# Substitutions in a helical minibinder against a Frankia DUF6011 protein

The target, a DUF6011 domain-containing protein from Frankia sp. Cj3 (possibly one domain of it): MTESRYFAVPDLLDPAQMSYWYRPTSGRNAGQLAPWPPRRSRWGQLLTKDIPFDPVLDPKRYRHFVCGQVAAINIAKGQVDVIVGRDPDTAAARFAALTIRCCRCGKQLSDARSKIHGVGPECRSGMSADLLGLLADAVRAAHGEYARTQEGHHA

The 73-residue starting binder: MEEKLEELDREFEKVKKIFEKLFKRQFELLEEYGNDENSREILEKNMRDMKEAYRFFLEGERDHRRERRRRRR

Computed backbone of the complex, before any changes:
Amino acid sequence: MTESRYFAVPDLLDPAQMSYWYRPTSGRNAGQLAPWPPRRSRWGQLLTKDIPFDPVLDPKRYRHFVCGQVAAINIAKGQVDVIVGRDPDTAAARFAALTIRCCRCGKQLSDARSKIHGVGPECRSGMSADLLGLLADAVRAAHGEYARTQEGHHA
Amino acid sequence: MEEKLEELDREFEKVKKIFEKLFKRQFELLEEYGNDENSREILEKNMRDMKEAYRFFLEGERDHRRERRRRRR
Repeated sequence: MTESRYFAVPDLLDPAQMSYWYRPTSGRNAGQLAPWPPRRSRWGQLLTKDIPFDPVLDPKRYRHFVCGQVAAINIAKGQVDVIVGRDPDTAAARFAALTIRCCRCGKQLSDARSKIHGVGPECRSGMSADLLGLLADAVRAAHGEYARTQEGHHA
Repeated sequence: MEEKLEELDREFEKVKKIFEKLFKRQFELLEEYGNDENSREILEKNMRDMKEAYRFFLEGERDHRRERRRRRR
């Protein structure tokens, strides 16, 4: 039995925007939520090392600052864990609806059946019909929510 | 040198604002999900980690301000 690994939740800093998170399957962060994309997202950028001072010349200030950045992302991970854990299928369906990517593997979806379920053909083969139906309902609901938001902005 | 110090001021302020928003979000989530044992455990650990990290971060900011004062002489 496989579970969804990609999620969309309202951004912790600006709830009007979405932030994306995933659970890597390998590496030192395997199984832990991480920002998606890993380096280009707002939360992923907190871990990039473009800091405004030389760690050799200012090692103490470097340490205090970097520890603060790392702590902020780890705190965000815990908060997102709570939000996703409330209803992980809804968060996964939202990811698929908004990104048009498989909520299990993150690959781009190209065919209508995959877009309906939010899951690519390879990942679908390991899922029960009940779970696929649940995801399809959640993806449809996420699309409807997005359509209503766009309709309101254009009205 | 002064340009780098100003840039660092802005970066400290940016991270400080993130912590403040995360503190607010932390209390909101505890109120909403605190009845769930698993969620509460995550959030309570987060709160302890937040307090320690923010204190450590503010030590860095204080040291930075002290360095700015010395250079004004």

The binder laid two helices along the target helix running from about K60 to R86. Binder helix 1 also reached target residues L12, L13, W43, L46, P52 and F53. All structures and binding effects here were computed, and none was measured. Each trial was made on the best design so far, called the template, and compared with it.

## Trial 1: L8Q

L8Q ranked better than the starting design. Early in helix 1, the leucine had rested against target P52 and F53. Glutamine kept both contacts and added a hydrogen bond to the P52 backbone, while binder E7 lost touch with P52. An amide that could both pack and bond probably suited this loop. Q8 was carried forward.

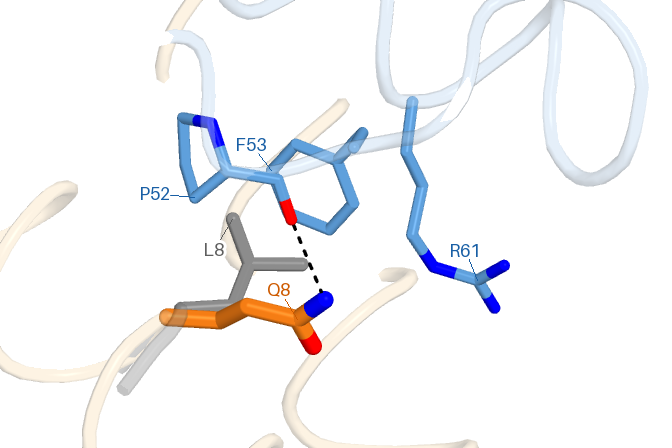
L8Q beside target P52, F53 and R61, with the old side chain gray, the new one orange and target residues blue. Throughout, dashed lines are the polar contacts of just the one model drawn; only those that persist from model to model count as bonds in the text.

## Trial 2: L43F, N46D, E67S

Together, L43F, N46D and E67S were predicted to impair binding. In helix 2, L43 had touched target V82, and N46 had packed against target I75 and hydrogen-bonded to its backbone. Neither replacement held a steady contact. Aspartate lacks asparagine's amide donor, which could explain the lost bond. S67 traded a salt bridge with target R61 for a hydrogen bond.

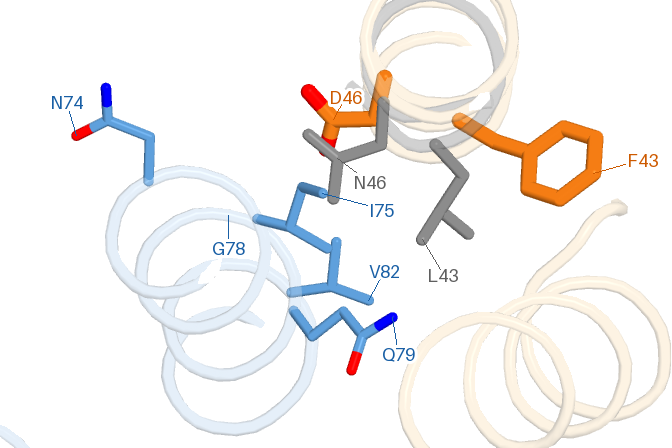
N46D and L43F near target I75, G78, Q79 and V82.

## Trial 3: L22F, R25M, F56H

The combination of L22F, R25M and F56H ranked far worse. No reliable binding pose emerged, so the new contacts were unknown. Binder L22 had sat among target L12, A72, I75 and A76, R25 against L12 and Q79, and F56 against R63, H64 and C67. Several packing sites changed at once, and none could be singled out.

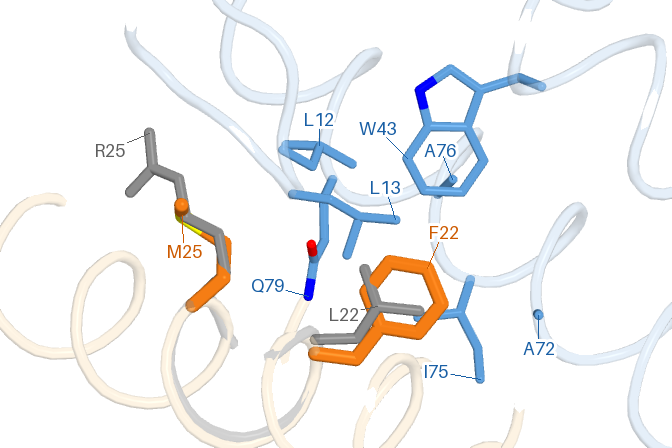
L22F and R25M with target L12, A72, I75, A76 and Q79.

## Trial 4: Q8F, K21Y, N46Y

Q8F, K21Y and N46Y gave a large predicted loss. The aromatic rings all found something to touch, but three hydrogen bonds to the target backbone disappeared: binder 8 to P52, 21 to L13, and 46 to I75. Ring packing apparently did not compensate, though each position's share remained unknown.

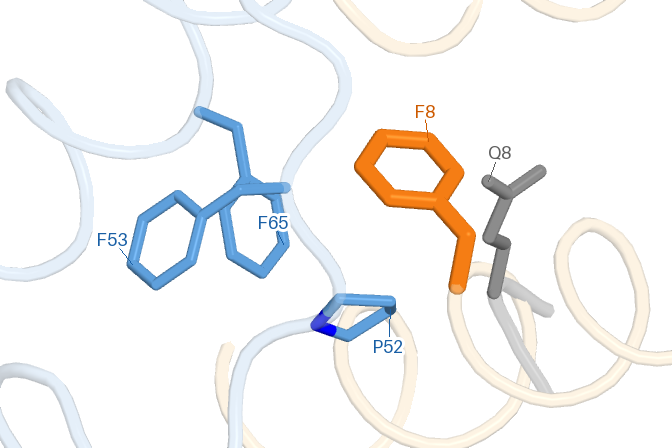
Q8F with target P52, F53 and F65.

## Trial 5: F19M, L43P, E59F

F19M, L43P and E59F were expected to reduce affinity sharply. In helix 1, M19 kept only target A72, where phenylalanine had also covered G68, and F59 lost the glutamate's contact with target H64. P43 still touched target V82, but proline tends to distort a helix, and binder N46 shifted its hydrogen bond from target I75 to G78.

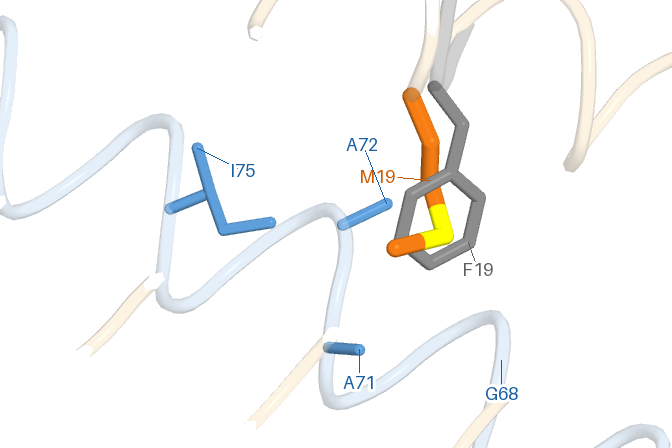
F19M facing target G68, A71, A72 and I75.

## Trial 6: R62E

R62E left the ranking about the same. Neither side chain at this helix 2 position made a steady target contact, which probably explains why reversing the charge was tolerated. Neighboring binder D63 gained a salt bridge with target R61, without evident benefit. The template kept R62.

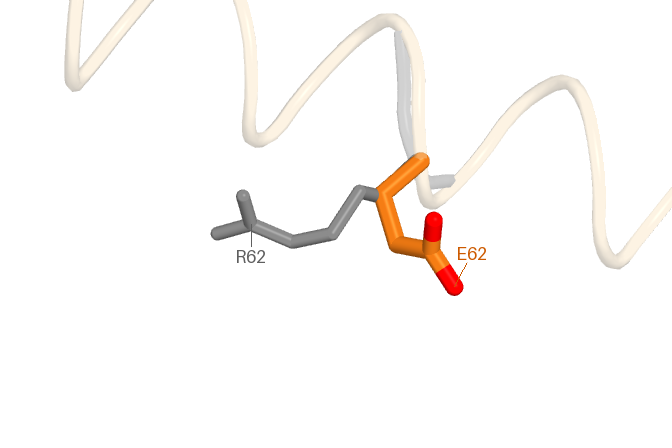
R62E, with no target residue close enough to be drawn.

## Trial 7: F12I, Q26H, L43V

With F12I, Q26H and L43V, the design ranked worse. Binder I12 still met target F53 and F65, and V43 still met V82. However, H26 only grazed target Q79, to which glutamine had hydrogen-bonded, and binder N46 again let go of target I75. Either loss could have contributed.

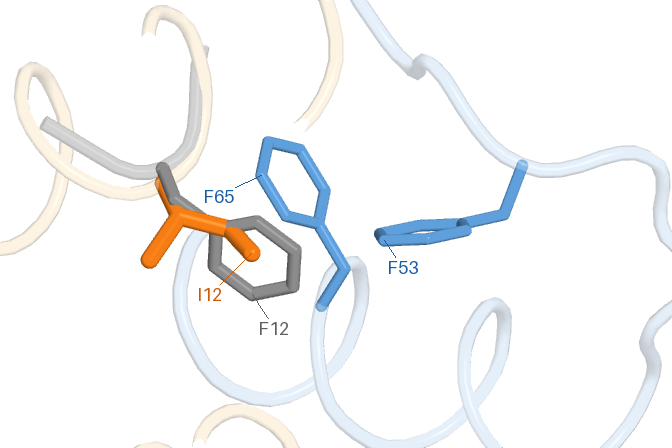
F12I against target F53 and F65.

## Trial 8: Q26A, D36E, L43Y

Q26A, D36E and L43Y were predicted to destabilize the complex substantially. E36, in the binder's connecting loop, gained a salt bridge to target R86, but alanine could not supply Q26's hydrogen bond to target Q79. Although Y43 touched target V82, binder I42 lost that residue and N46 lost I75, suggesting that this end of helix 2 sat less well.

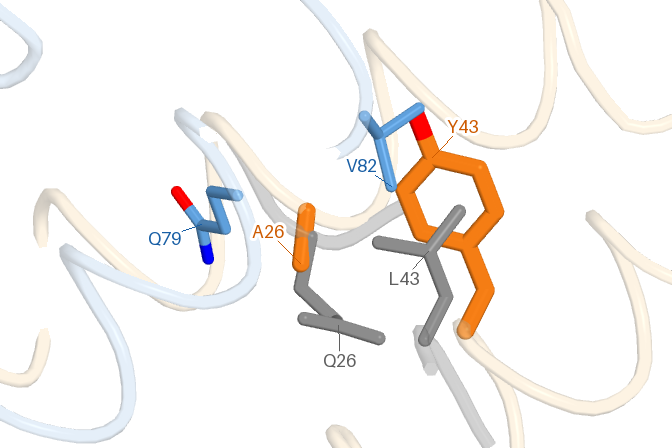
L43Y and Q26A near target Q79 and V82.

## Trial 9: V15M, A53D, H64L

V15M, A53D and H64L together were predicted to improve binding. In helix 1, the longer methionine kept valine's contact with target F65 and reached Q69 as well. In helix 2, D53 packed against target A71 and L64 against target R61, where the old residues had made only glancing contact. Binder F19 gained target A71 and L22 gained W43, while I18 lost W43 and L46, and E11 came near the like-charged target D50.

Fuller packing along the long target helix plausibly outweighed the costs, but no substitution was tested alone. All three entered the template.

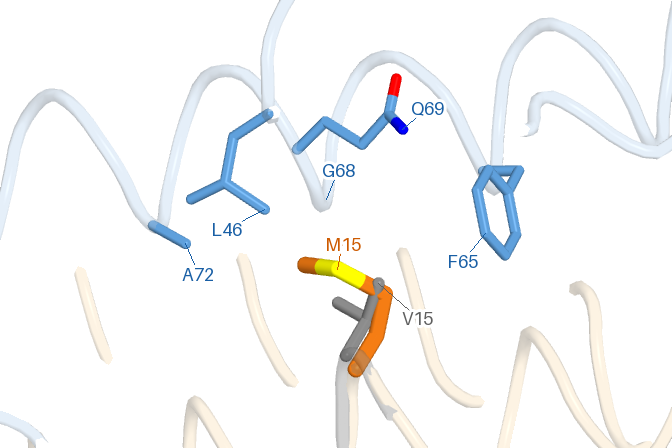
V15M among target L46, F65, G68, Q69 and A72.

## Trial 10: L22Y

L22Y alone produced a predicted loss. Tyrosine kept the backbone hydrogen bond to target Q79 and most of leucine's neighbors, exchanging W43 for L13 and A76. Far away, binder F56 lost target R63, and D63 and E67 lost target R61. The bulkier ring may have shifted the whole binder, despite touching more residues locally.

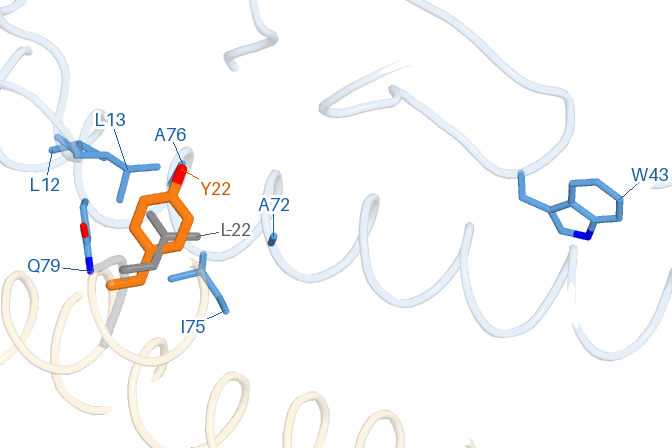
L22Y surrounded by target L12, L13, W43, A72, I75, A76 and Q79.

## Trial 11: E67S

On its own, E67S made little difference to predicted binding and was not kept. Glutamate had lain against target R61, which the shorter serine scarcely reached. That contact seemed dispensable, hinting that the trial 2 loss came from positions 43 or 46, although the template had since changed.

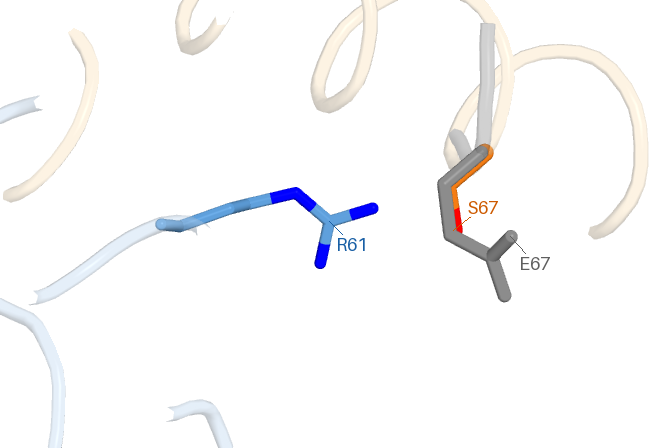
E67S next to target R61.

## Trial 12: L43V

L43V by itself was expected to reduce affinity. The shorter, beta-branched valine had no steady contact with target V82, and binder N46 lost both its packing and its hydrogen bond with target I75. N46 had lost I75 whenever L43 was replaced, even where the new residue touched V82. Leucine therefore seemed to help position its neighbor one turn along the helix.

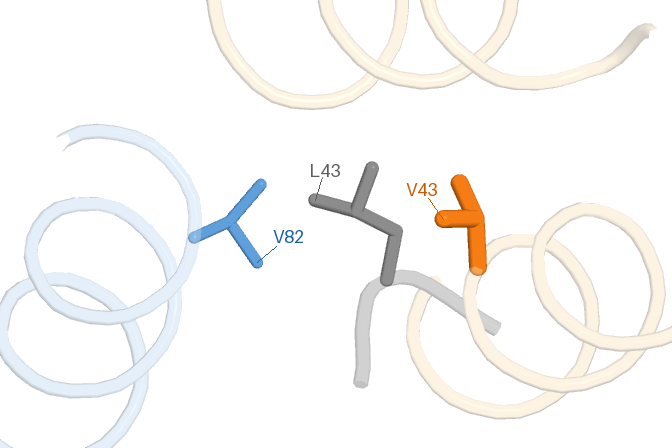
L43V opposite target V82.

## Trial 13: E11D, K21W, L22T

A large predicted loss followed E11D, K21W and L22T. The modelling settled on no dependable pose. In the template, E11 had touched target P52 and F65, K21 had bonded to the L13 backbone, and L22 had filled a hydrophobic patch. Small, polar threonine may have underfilled that patch, but the other substitutions could also have been responsible.

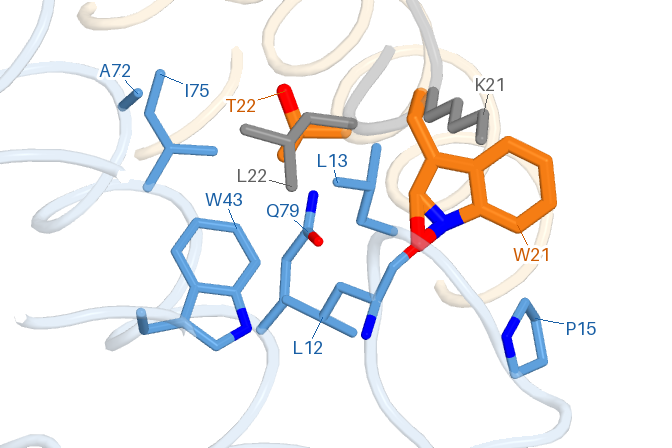
L22T and K21W near target L12, L13, W43, A72, I75 and Q79.

## Trial 14: Q8N, L29V, E59Q

Q8N, L29V and E59Q ranked worse as a set. Asparagine, one carbon shorter than glutamine, kept target F53 but lost both packing and bonding to P52. Late in helix 1, V29 retained target I83 and swapped Q79 for V82, while Q59 settled against target H64. Binder D63 also lost its salt bridge. The result fitted a need for glutamine's reach at position 8, without isolating it.

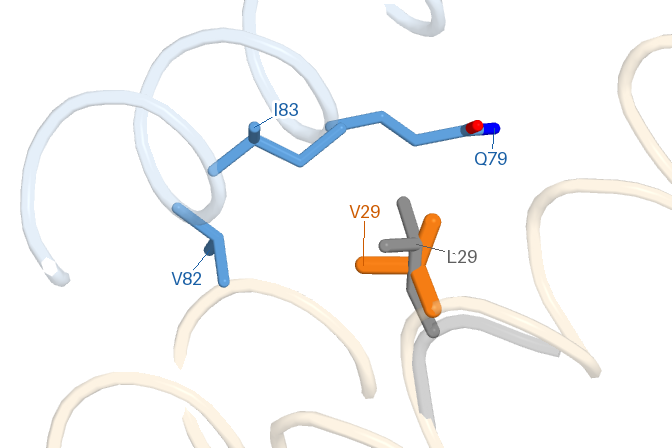
L29V with target Q79, V82 and I83.

## Trial 15: F56Y

F56Y ranked about level with the template and was not adopted. Tyrosine preserved the packing against target H64 and C67 and the backbone hydrogen bond to H64, dropping only R63. The site seemed to accept either six-membered ring, with no gain from the hydroxyl.

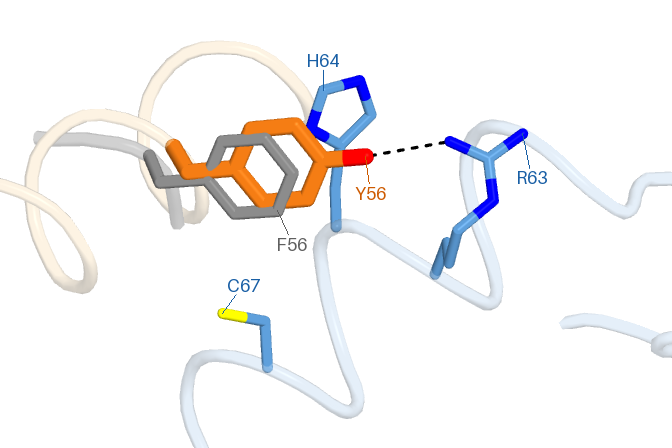
F56Y against target R63, H64 and C67.

## Trial 16: Y33F

Predicted affinity was essentially unchanged by Y33F. At the end of helix 1, both rings lay against target V82 and R86, so the hydroxyl apparently contributed little. Y33 stayed in the template.

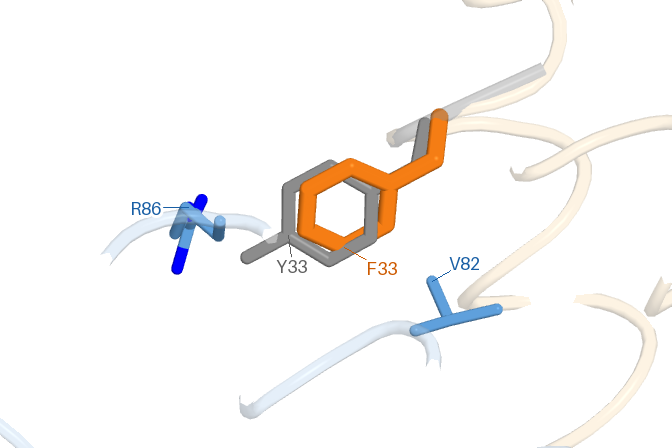
Y33F beside target V82 and R86.

## Trial 17: D63P

D63P had a roughly neutral predicted effect and was not carried forward. Proline removed the salt bridge to target R61, and binder L64 and E67 lost that residue too, while G60 and R62 moved into contact with it. This late stretch of helix 2 seemed able to rearrange at little cost.

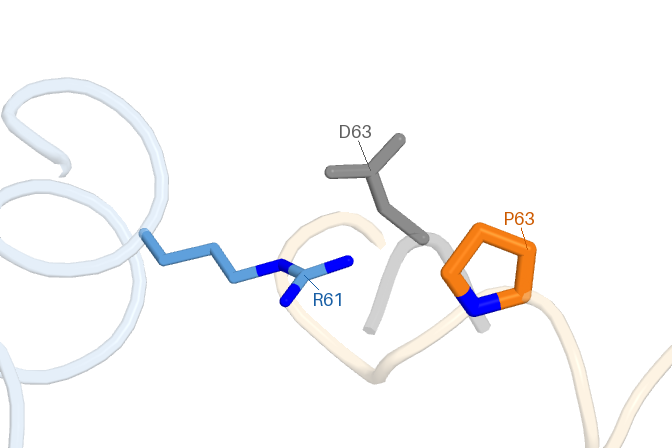
D63P near target R61, with the old binder laid onto the new pose.

## Trial 18: E59D

E59D brought no clear predicted gain or loss, so E59 remained. Both acids only brushed target H64, leaving little to lose by shortening the side chain. Binder E67 lost contact with target R61, again without apparent cost.

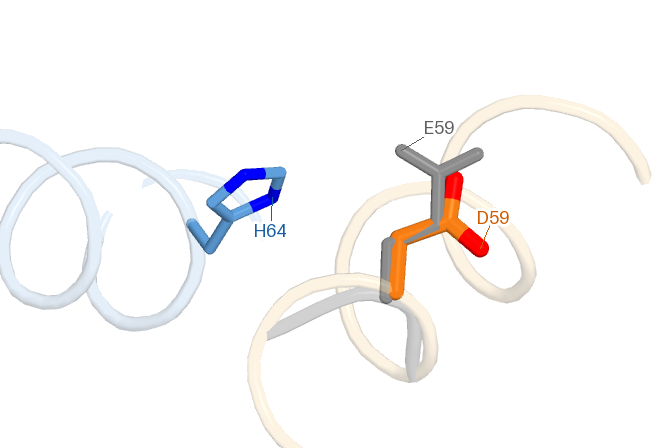
E59D near target H64.

## The final design

The best design came from trial 9 and carried L8Q, V15M, A53D and H64L. It ranked far better than the start, with a confidently predicted interface.

Its sequence: MEEKLEEQDREFEKMKKIFEKLFKRQFELLEEYGNDENSREILEKNMRDMKEDYRFFLEGERDLRRERRRRRR

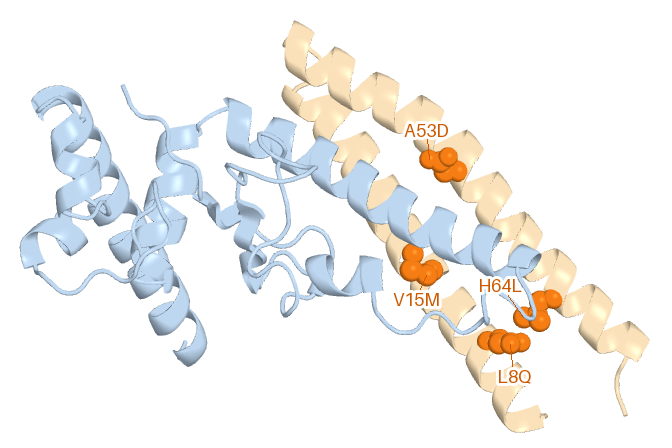
The whole final complex, with the target pale blue, the binder pale orange and side chains that differ from the start as orange spheres.

## What this target wants from a binder

The predictions favored a hydrophobic face along the long target helix, with binder F12, M15 and F57 on target F65, and F19, L22 and M50 over the stretch from G68 to I75. Leucine was preferred at 22 and 43, where every design with a larger or smaller replacement ranked worse. The evidence was most direct for L22Y and L43V, each tested alone. Phenylalanine and tyrosine served about equally at 33 and 56.

Well-placed polar groups accompanied that packing. Glutamine was favored at binder position 8, where it bonded to the target P52 backbone. The best design also retained hydrogen bonds from K21 to target L13, Q26 to Q79 and N46 to I75, although those positions were only changed in combinations. M15, D53 and L64 were supported only as a group.

The predictions argued against adding bulk at 22, disturbing the L43 and N46 pair, or trading hydrogen bonds to the target backbone for aromatic contacts. Single substitutions at binder positions 59, 62, 63 and 67 changed little, so charge pairing around target R61 appeared to matter less than the fit of the central interface.